The target is a MoaD/ThiS family protein from Planctomycetota.

Target sequence: MKMQDHVKTVLKNDSQPDLGCGTLVVNLFAGLAEVAGTRQIQLDWKSGTAEVLRIQLGQICPSIVKLLSLSAIAIEHEVVDDTMLVCEGAEVNVFPPVSGG

Starting antibody Fv, with each chain numbered sequentially: VH: EVQLQQPGPVLVKPGPSVKISCKASGFTITDYAIHWVKQSHGKSLEWIGLVAPIYDVTYYNQQFKGKATLTVDTSSSTAYMDLNSLTSEDSAVYYCTRLDDLYDYFDVWGTGTTVTVSS VL: QIVLTQSPALMAASPGEKVTITCSVSSSVLTFWLHWYQQKSETSPKPWIYGASKLASGVPVRFSGSGSGTSYSLTISSMEAEDAATYYCQQLGSYPYTFGGGTKLEIK

The predicted pose of the binder on its target:
Amino acid sequence: MKMQDHVKTVLKNDSQPDLGCGTLVVNLFAGLAEVAGTRQIQLDWKSGTAEVLRIQLGQICPSIVKLLSLSAIAIEHEVVDDTMLVCEGAEVNVFPPVSGG
Amino acid sequence: EVQLQQPGPVLVKPGPSVKISCKASGFTITDYAIHWVKQSHGKSLEWIGLVAPIYDVTYYNQQFKGKATLTVDTSSSTAYMDLNSLTSEDSAVYYCTRLDDLYDYFDVWGTGTTVTVSS
Amino acid sequence: QIVLTQSPALMAASPGEKVTITCSVSSSVLTFWLHWYQQKSETSPKPWIYGASKLASGVPVRFSGSGSGTSYSLTISSMEAEDAATYYCQQLGSYPYTFGGGTKLEIK
């Protein structure tokens, strides 16, 4: 099963509320939460690429940097590459590599 | 078949420690976080903590810091919980359980170990 | 920590009755991290409903889950004798992870 298929299954019919201007709440799944010690990271954010988001998440939570580099970022339930623009208030979910099928 | 096997009931005296095993079969234990749960009187379920060997992470519920120590022996595919300084309040059923690596629910539960601390 | 309050603590239902069990959460939790487990006497809990509404493997379709935020429910559309068990809700949205106190469901 491809990562996008896993993401669609996890997020089916679910979404978080828009949390407002100038911020972003990033949801961490599975091992990311374990390494971070939290399920959510909130950060000041107007806009930027997913690459910049990865960098800033790593600055906020250094423990996840290595796993985050291997992890999929999903914006509005779609897995994106690092060039994708991420706007304030977007629904961001981050999934580490899966071991099972 | 995916399983987590725990020992049967144990009767122990107050004061010393007990170490409870949790043997994984049918999956690679190092690919998952193993959590531990205490069940008092067959009712209340309390999360003790987790060990995730793939990430070298161990995390404890504050209520169990200093009481429980969680480890994994990867060569034997066995997780362990050590309970120290036993009192009658430690009498309970203890479960190990596996956290699903995508959907974040406890998908496999151990068989449970009843610990009775006699006075 | 987040407290989950289940209601009722104990109930009985006749075969064929609709059963609804509720889980009230002291702080809002995303549905991704609200789960239900079934436990029968002398056995380990079993995953039952995950992500608030998704059925675990082998769970009969007469079961459903719903809710969001601070209010969640588990529903059995038509009670069967095998459904007699204790049901627990659980949140994994915030450490420490917590469970509801359970709802013991008996068959009349």

All structures and binding changes here are computed predictions, not experimental observations.

## VH D104Q

VH D104, in CDR-H3, formed a salt bridge with target R39 and hydrogen-bonded to the backbone of target A30. The predicted call on D104Q: far worse than the starting design, which remained the incumbent. The model could not place the variant reliably. Glutamine is longer and uncharged, so losing the close pairing with arginine was the likely cause.

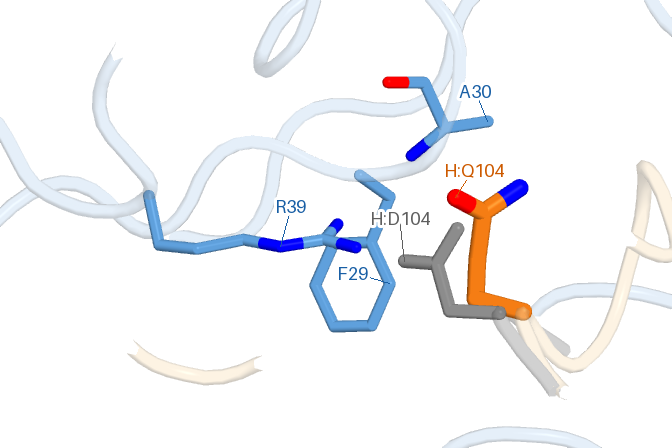
VH D104Q laid onto the earlier pose near target F29, A30 and R39, with the old side chain gray, the new one orange and target residues blue. In every panel, a dashed line is a polar contact in that particular model; a bond that most other predictions lack is treated as absent in the text.

## VH A52Y, VL T31H and Y97W

VH A52 grazed target E34, while VL T31 and VL Y97 hydrogen-bonded to target D14 and R39, respectively. With A52Y, T31H and Y97W, predicted recognition deteriorated sharply. No credible pose emerged. Each edit added bulk and both VL edits removed a hydroxyl, but their effects could not be separated.

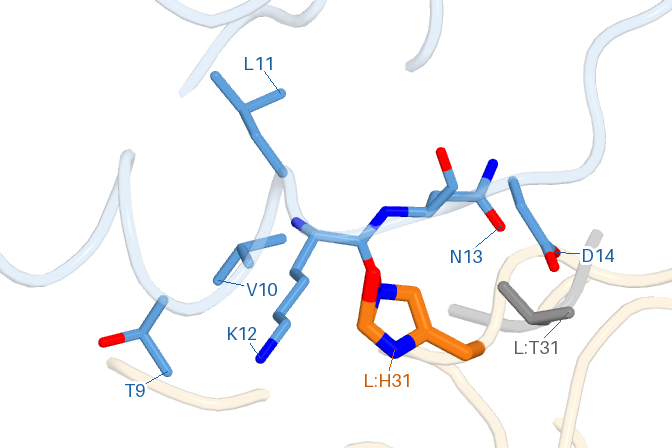
VL T31H beside target T9 through D14.

## VH Y32M, VL K54F and L92V

VH Y32 brushed target S99 and G100, VL K54 formed a salt bridge with target D14, and the VL L92 backbone hydrogen-bonded to target R39. Once Y32M, K54F and L92V were made, the binder was predicted to grip more tightly, and it became the incumbent.

VL F54, in CDR-L2, packed against target T9 and K12, and VL T31 gained a backbone hydrogen bond to target D14. VL V92 kept the existing backbone bond, while VH M32 had no lasting contact. The new aromatic packing may have outweighed the lost salt bridge, though no edit was tested alone.

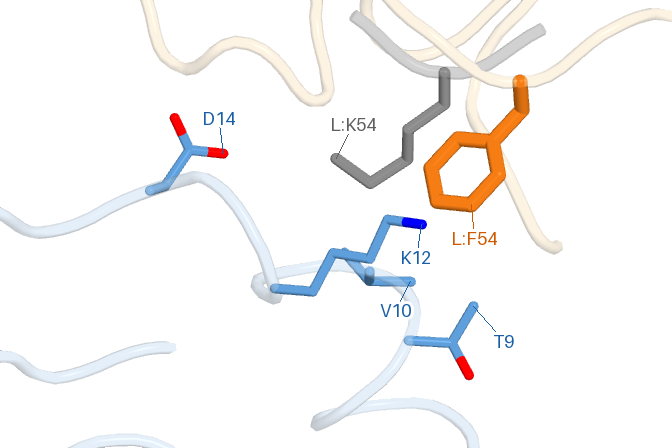
VL K54F with target T9, V10, K12 and D14.

## VH D101F

VH D101, in CDR-H3, hydrogen-bonded to S99 in the target's C-terminal tail. When D101F was modeled, the complex was strongly destabilized. It had no dependable pose, probably because a bulky ring cannot replace a small hydrogen-bond acceptor against this polar tail.

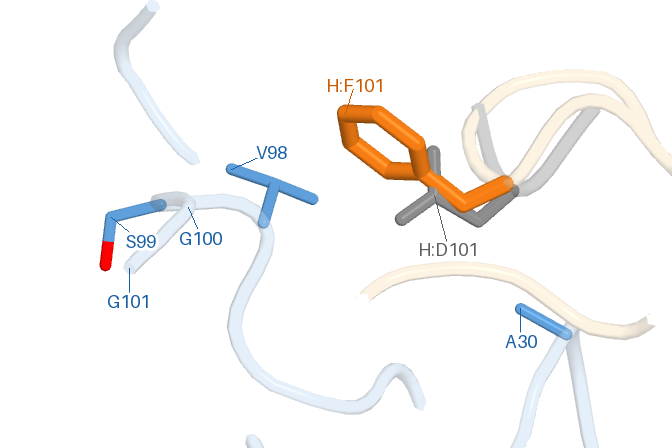
VH D101F near target A30 and V98 through G101.

## VH D104H, VL T31S and W33P

VH D104 held target A30 and R39, VL T31 bonded to target D14, and the framework residue VL W33 lay against target L28, F29 and R39. The form with D104H, T31S and W33P performed far worse than the incumbent in the prediction. Its placement was uncertain. Losing the aspartate might have sufficed, as with D104Q, although proline also removed a broad packing surface.

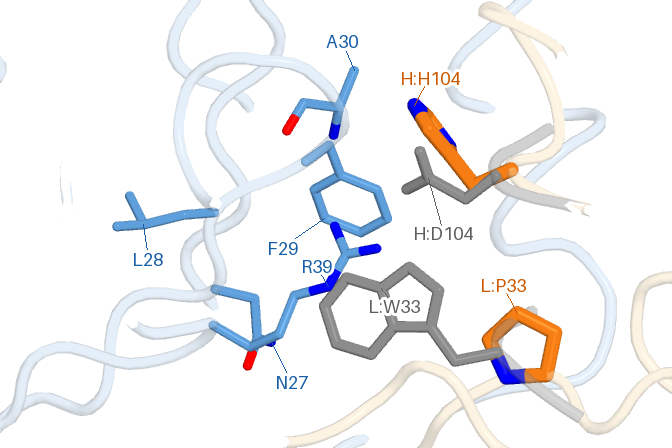
VH D104H and VL W33P laid onto the earlier pose near target N27 through A30 and R39.

## VH L99K

VH L99, in CDR-H3, made only glancing contact with target E34. For predicted binding, L99K was roughly neutral, and the incumbent stayed. The lysine formed a salt bridge with target E34, but VH D104 now sat near that like charge and lost its bond to target A30. VL Y97 also lost its bond to target R39. These costs may have canceled the gain.

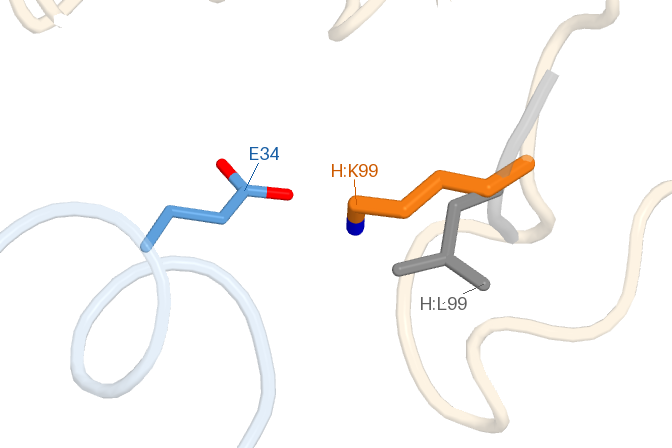
VH L99K beside target E34.

## VL F32T

VL F32, in CDR-L1, packed against target V10 and F29, and its backbone bonded to target D14. The predicted call on F32T: better, making this the incumbent. Threonine kept both packing partners, though the backbone bond was absent from this model. VL T31 gained contact with target N13, and VH D101 with target S99. The smaller side chain may have let the loops settle closer.

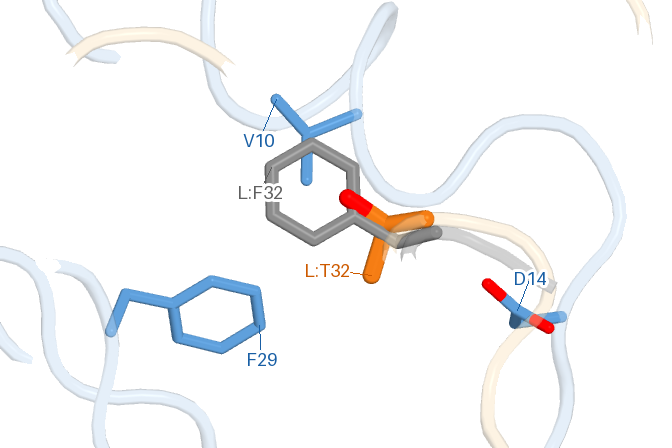
VL F32T with target V10, D14 and F29.

## VH L102V, VL T31N and V92L

VH L102, in CDR-H3, packed against target H6, V98 and G100, and its backbone bonded to H6. VL T31 engaged target N13 and D14, and the VL V92 backbone bonded to target R39. With L102V, T31N and V92L, predicted recognition fell steeply.

VH V102 only skimmed the target, and neighboring VH D101 and Y103 lost packing. VL N31 bonded to the target N13 backbone but lost the side-chain bond to target D14, while VL L92 kept the backbone bond. Valine's shorter reach was a plausible, unisolated cause.

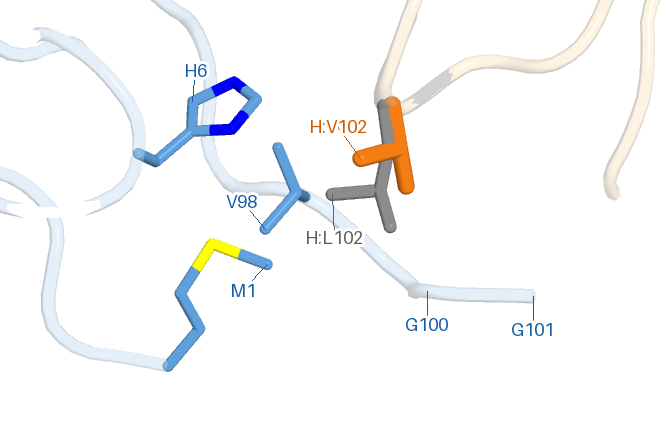
VH L102V near target M1, H6, V98, G100 and G101.

## VH D31N and D104S, VL Y97F

VH D31 had no persistent contact, whereas VH D104 bonded to target A30 and R39, and VL Y97 to the same arginine. Once D31N, D104S and Y97F were made, the expected grip was far looser than the incumbent's. The model found no convincing pose. Removing both the carboxylate and the hydroxyl that held target R39 was the likeliest explanation.

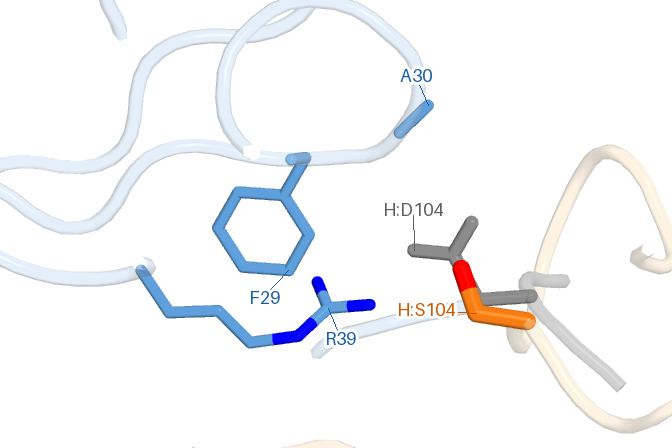
VH D104S near target F29, A30 and R39.

## VH A33K, VL G93Q and S94D

VH A33 lightly touched target E34, as VL G93 and S94 did target R39. When A33K, G93Q and S94D were modeled, the complex was destabilized. VH K33 gained a salt bridge with target E34, but VL Q93 remained peripheral and VL D94 had no steady contact. Meanwhile VH D101 lost its hold on target V98 and S99, which may have cost more than the bridge supplied.

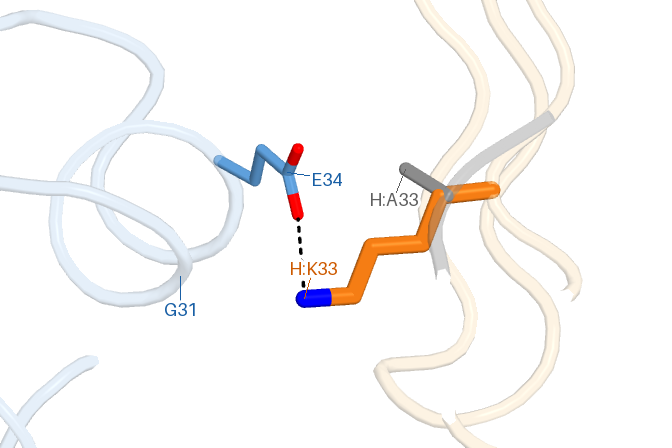
VH A33K with target G31 and E34.

## VH L50R and D101W, VL L30R

VH L50 rested on target E34, VH D101 held target V98, S99 and G100, and VL L30 packed against target D14 and N27. The form with L50R, D101W and L30R was predicted to perform far worse than the incumbent. No trustworthy pose resulted. An aromatic replacing VH D101 was again a suspect, leaving the arginines' effects unknown.

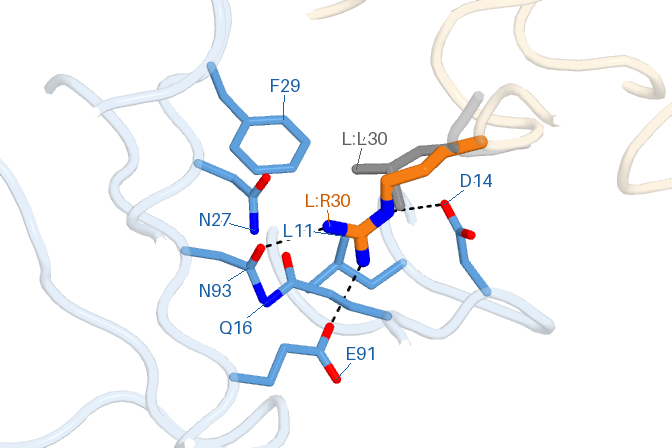
VL L30R among target L11, D14, Q16, N27, F29, E91 and N93.

## VH L99F

VH L99 still sat just within reach of target E34. For predicted binding, L99F was beneficial, and the variant became the incumbent. The ring only grazed target E34 and R39, but VL Y97 gained packing against that arginine. Phenylalanine may have supported this neighborhood without the disruption seen with lysine, although its direct contacts explained little.

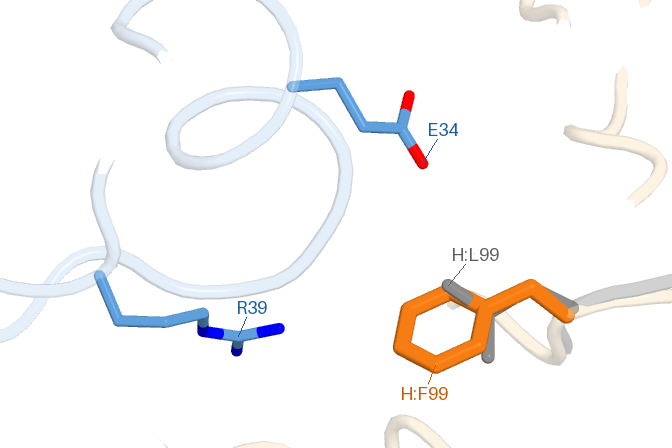
VH L99F near target E34 and R39.

## VH D31S

VH D31, in CDR-H1, now brushed target S99. The predicted call on D31S: no real difference, so it was not kept. Serine made the same faint contact, suggesting that charge mattered little here.

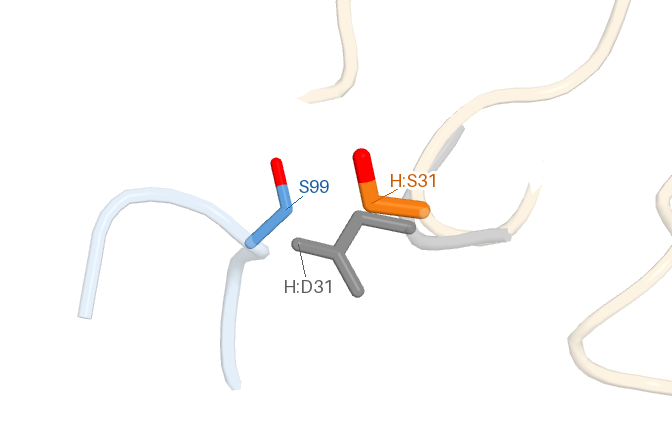
VH D31S beside target S99.

## VL T31Y

VL T31 packed against target N13 and D14, bonding to D14 through both side chain and backbone. With T31Y, predicted recognition deteriorated. Tyrosine bonded to the backbone of target L11, K12 and N13, but VL residues 30 to 32 lost their contacts with target D14. The large ring probably shifted CDR-L1 away from that aspartate.

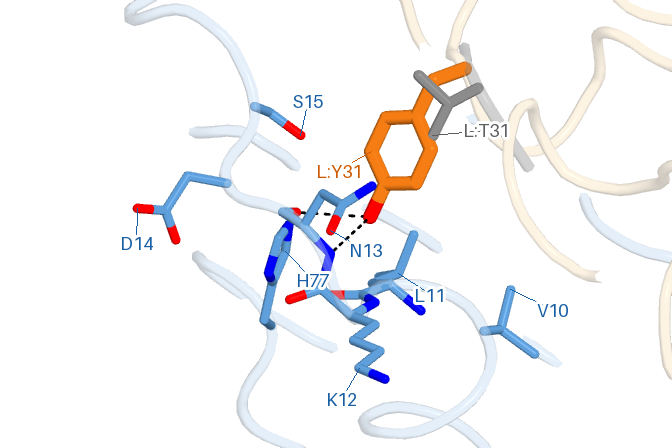
VL T31Y near target V10 through S15 and H77.

## VH M32T

VH M32 lay at the fringe of target S99 and G101. Once M32T was made, the predicted grip was about as tight as that of the incumbent, which stayed. Threonine made no lasting contact, so methionine's light touch probably contributed little.

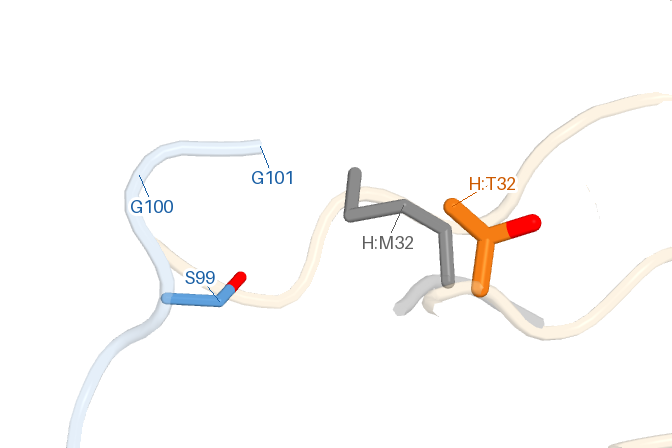
VH M32T near target S99, G100 and G101.

## VH L102I, VL L30Y and Y95N

VH L102 engaged target H6, V98 and G100. VL L30 packed against target D14 and N27, and VL Y95, in CDR-L3, against target A33, G37 and T38. When L102I, L30Y and Y95N were modeled, the complex was greatly destabilized.

VL Y30 gained broad packing and hydrogen bonds to target N27, E91 and N93. However, VL N95 traded its packing for a bond to the target G37 backbone, VH I102 merely grazed target H6, and VH D101 lost contacts with the tail. Like valine, isoleucine branches close to the backbone and may have fitted poorly, though the other edits could share the blame.

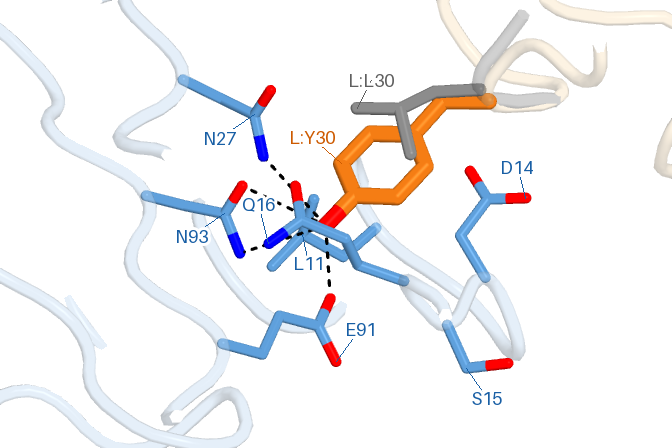
VL L30Y among target L11, D14, S15, Q16, N27, E91 and N93.

## What the predictions favor

The best design carried VH Y32M and L99F with VL F32T, K54F and L92V, and was predicted to bind far better than the starting Fv.

Final sequence: VH: EVQLQQPGPVLVKPGPSVKISCKASGFTITDMAIHWVKQSHGKSLEWIGLVAPIYDVTYYNQQFKGKATLTVDTSSSTAYMDLNSLTSEDSAVYYCTRFDDLYDYFDVWGTGTTVTVSS VL: QIVLTQSPALMAASPGEKVTITCSVSSSVLTTWLHWYQQKSETSPKPWIYGASFLASGVPVRFSGSGSGTSYSLTISSMEAEDAATYYCQQVGSYPYTFGGGTKLEIK

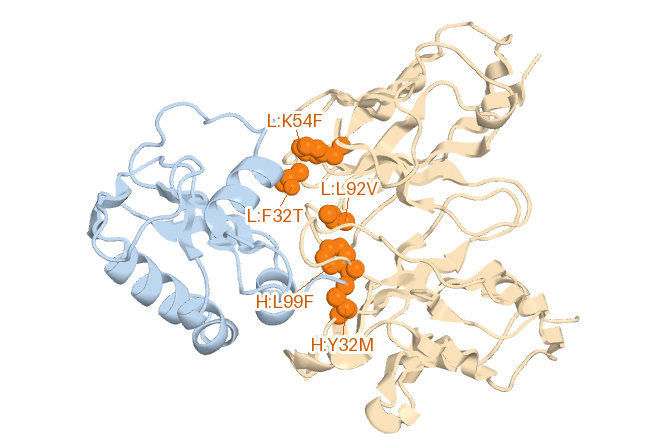
The final complex, with the target pale blue, the binder pale orange and side chains changed from the start as orange spheres.

The predictions favor aspartate at VH 104 for target R39 and A30, and at VH 101 for the target's tail. Single edits support both choices. Grouped edits also point to keeping leucine at VH 102 against target H6 and V98, the VL Y97 hydroxyl on target R39, and the aromatic packing of VL W33 and Y95. VH Y55, never edited, covered target G31, V35 and L67.

Around target V10 through D14, the models prefer compact threonines at VL 31 and 32. They favor phenylalanine at VH 99 and possibly at VL 54, while VH 31 and 32 tolerated the small polar replacements tried.

They disfavor bulky rings at VH 101 or VL 31, and showed no net gain from variants placing lysine near target E34. New salt bridges and hydrogen bonds did not improve predicted binding when they came at the expense of the hold on target R39, D14 or the tail.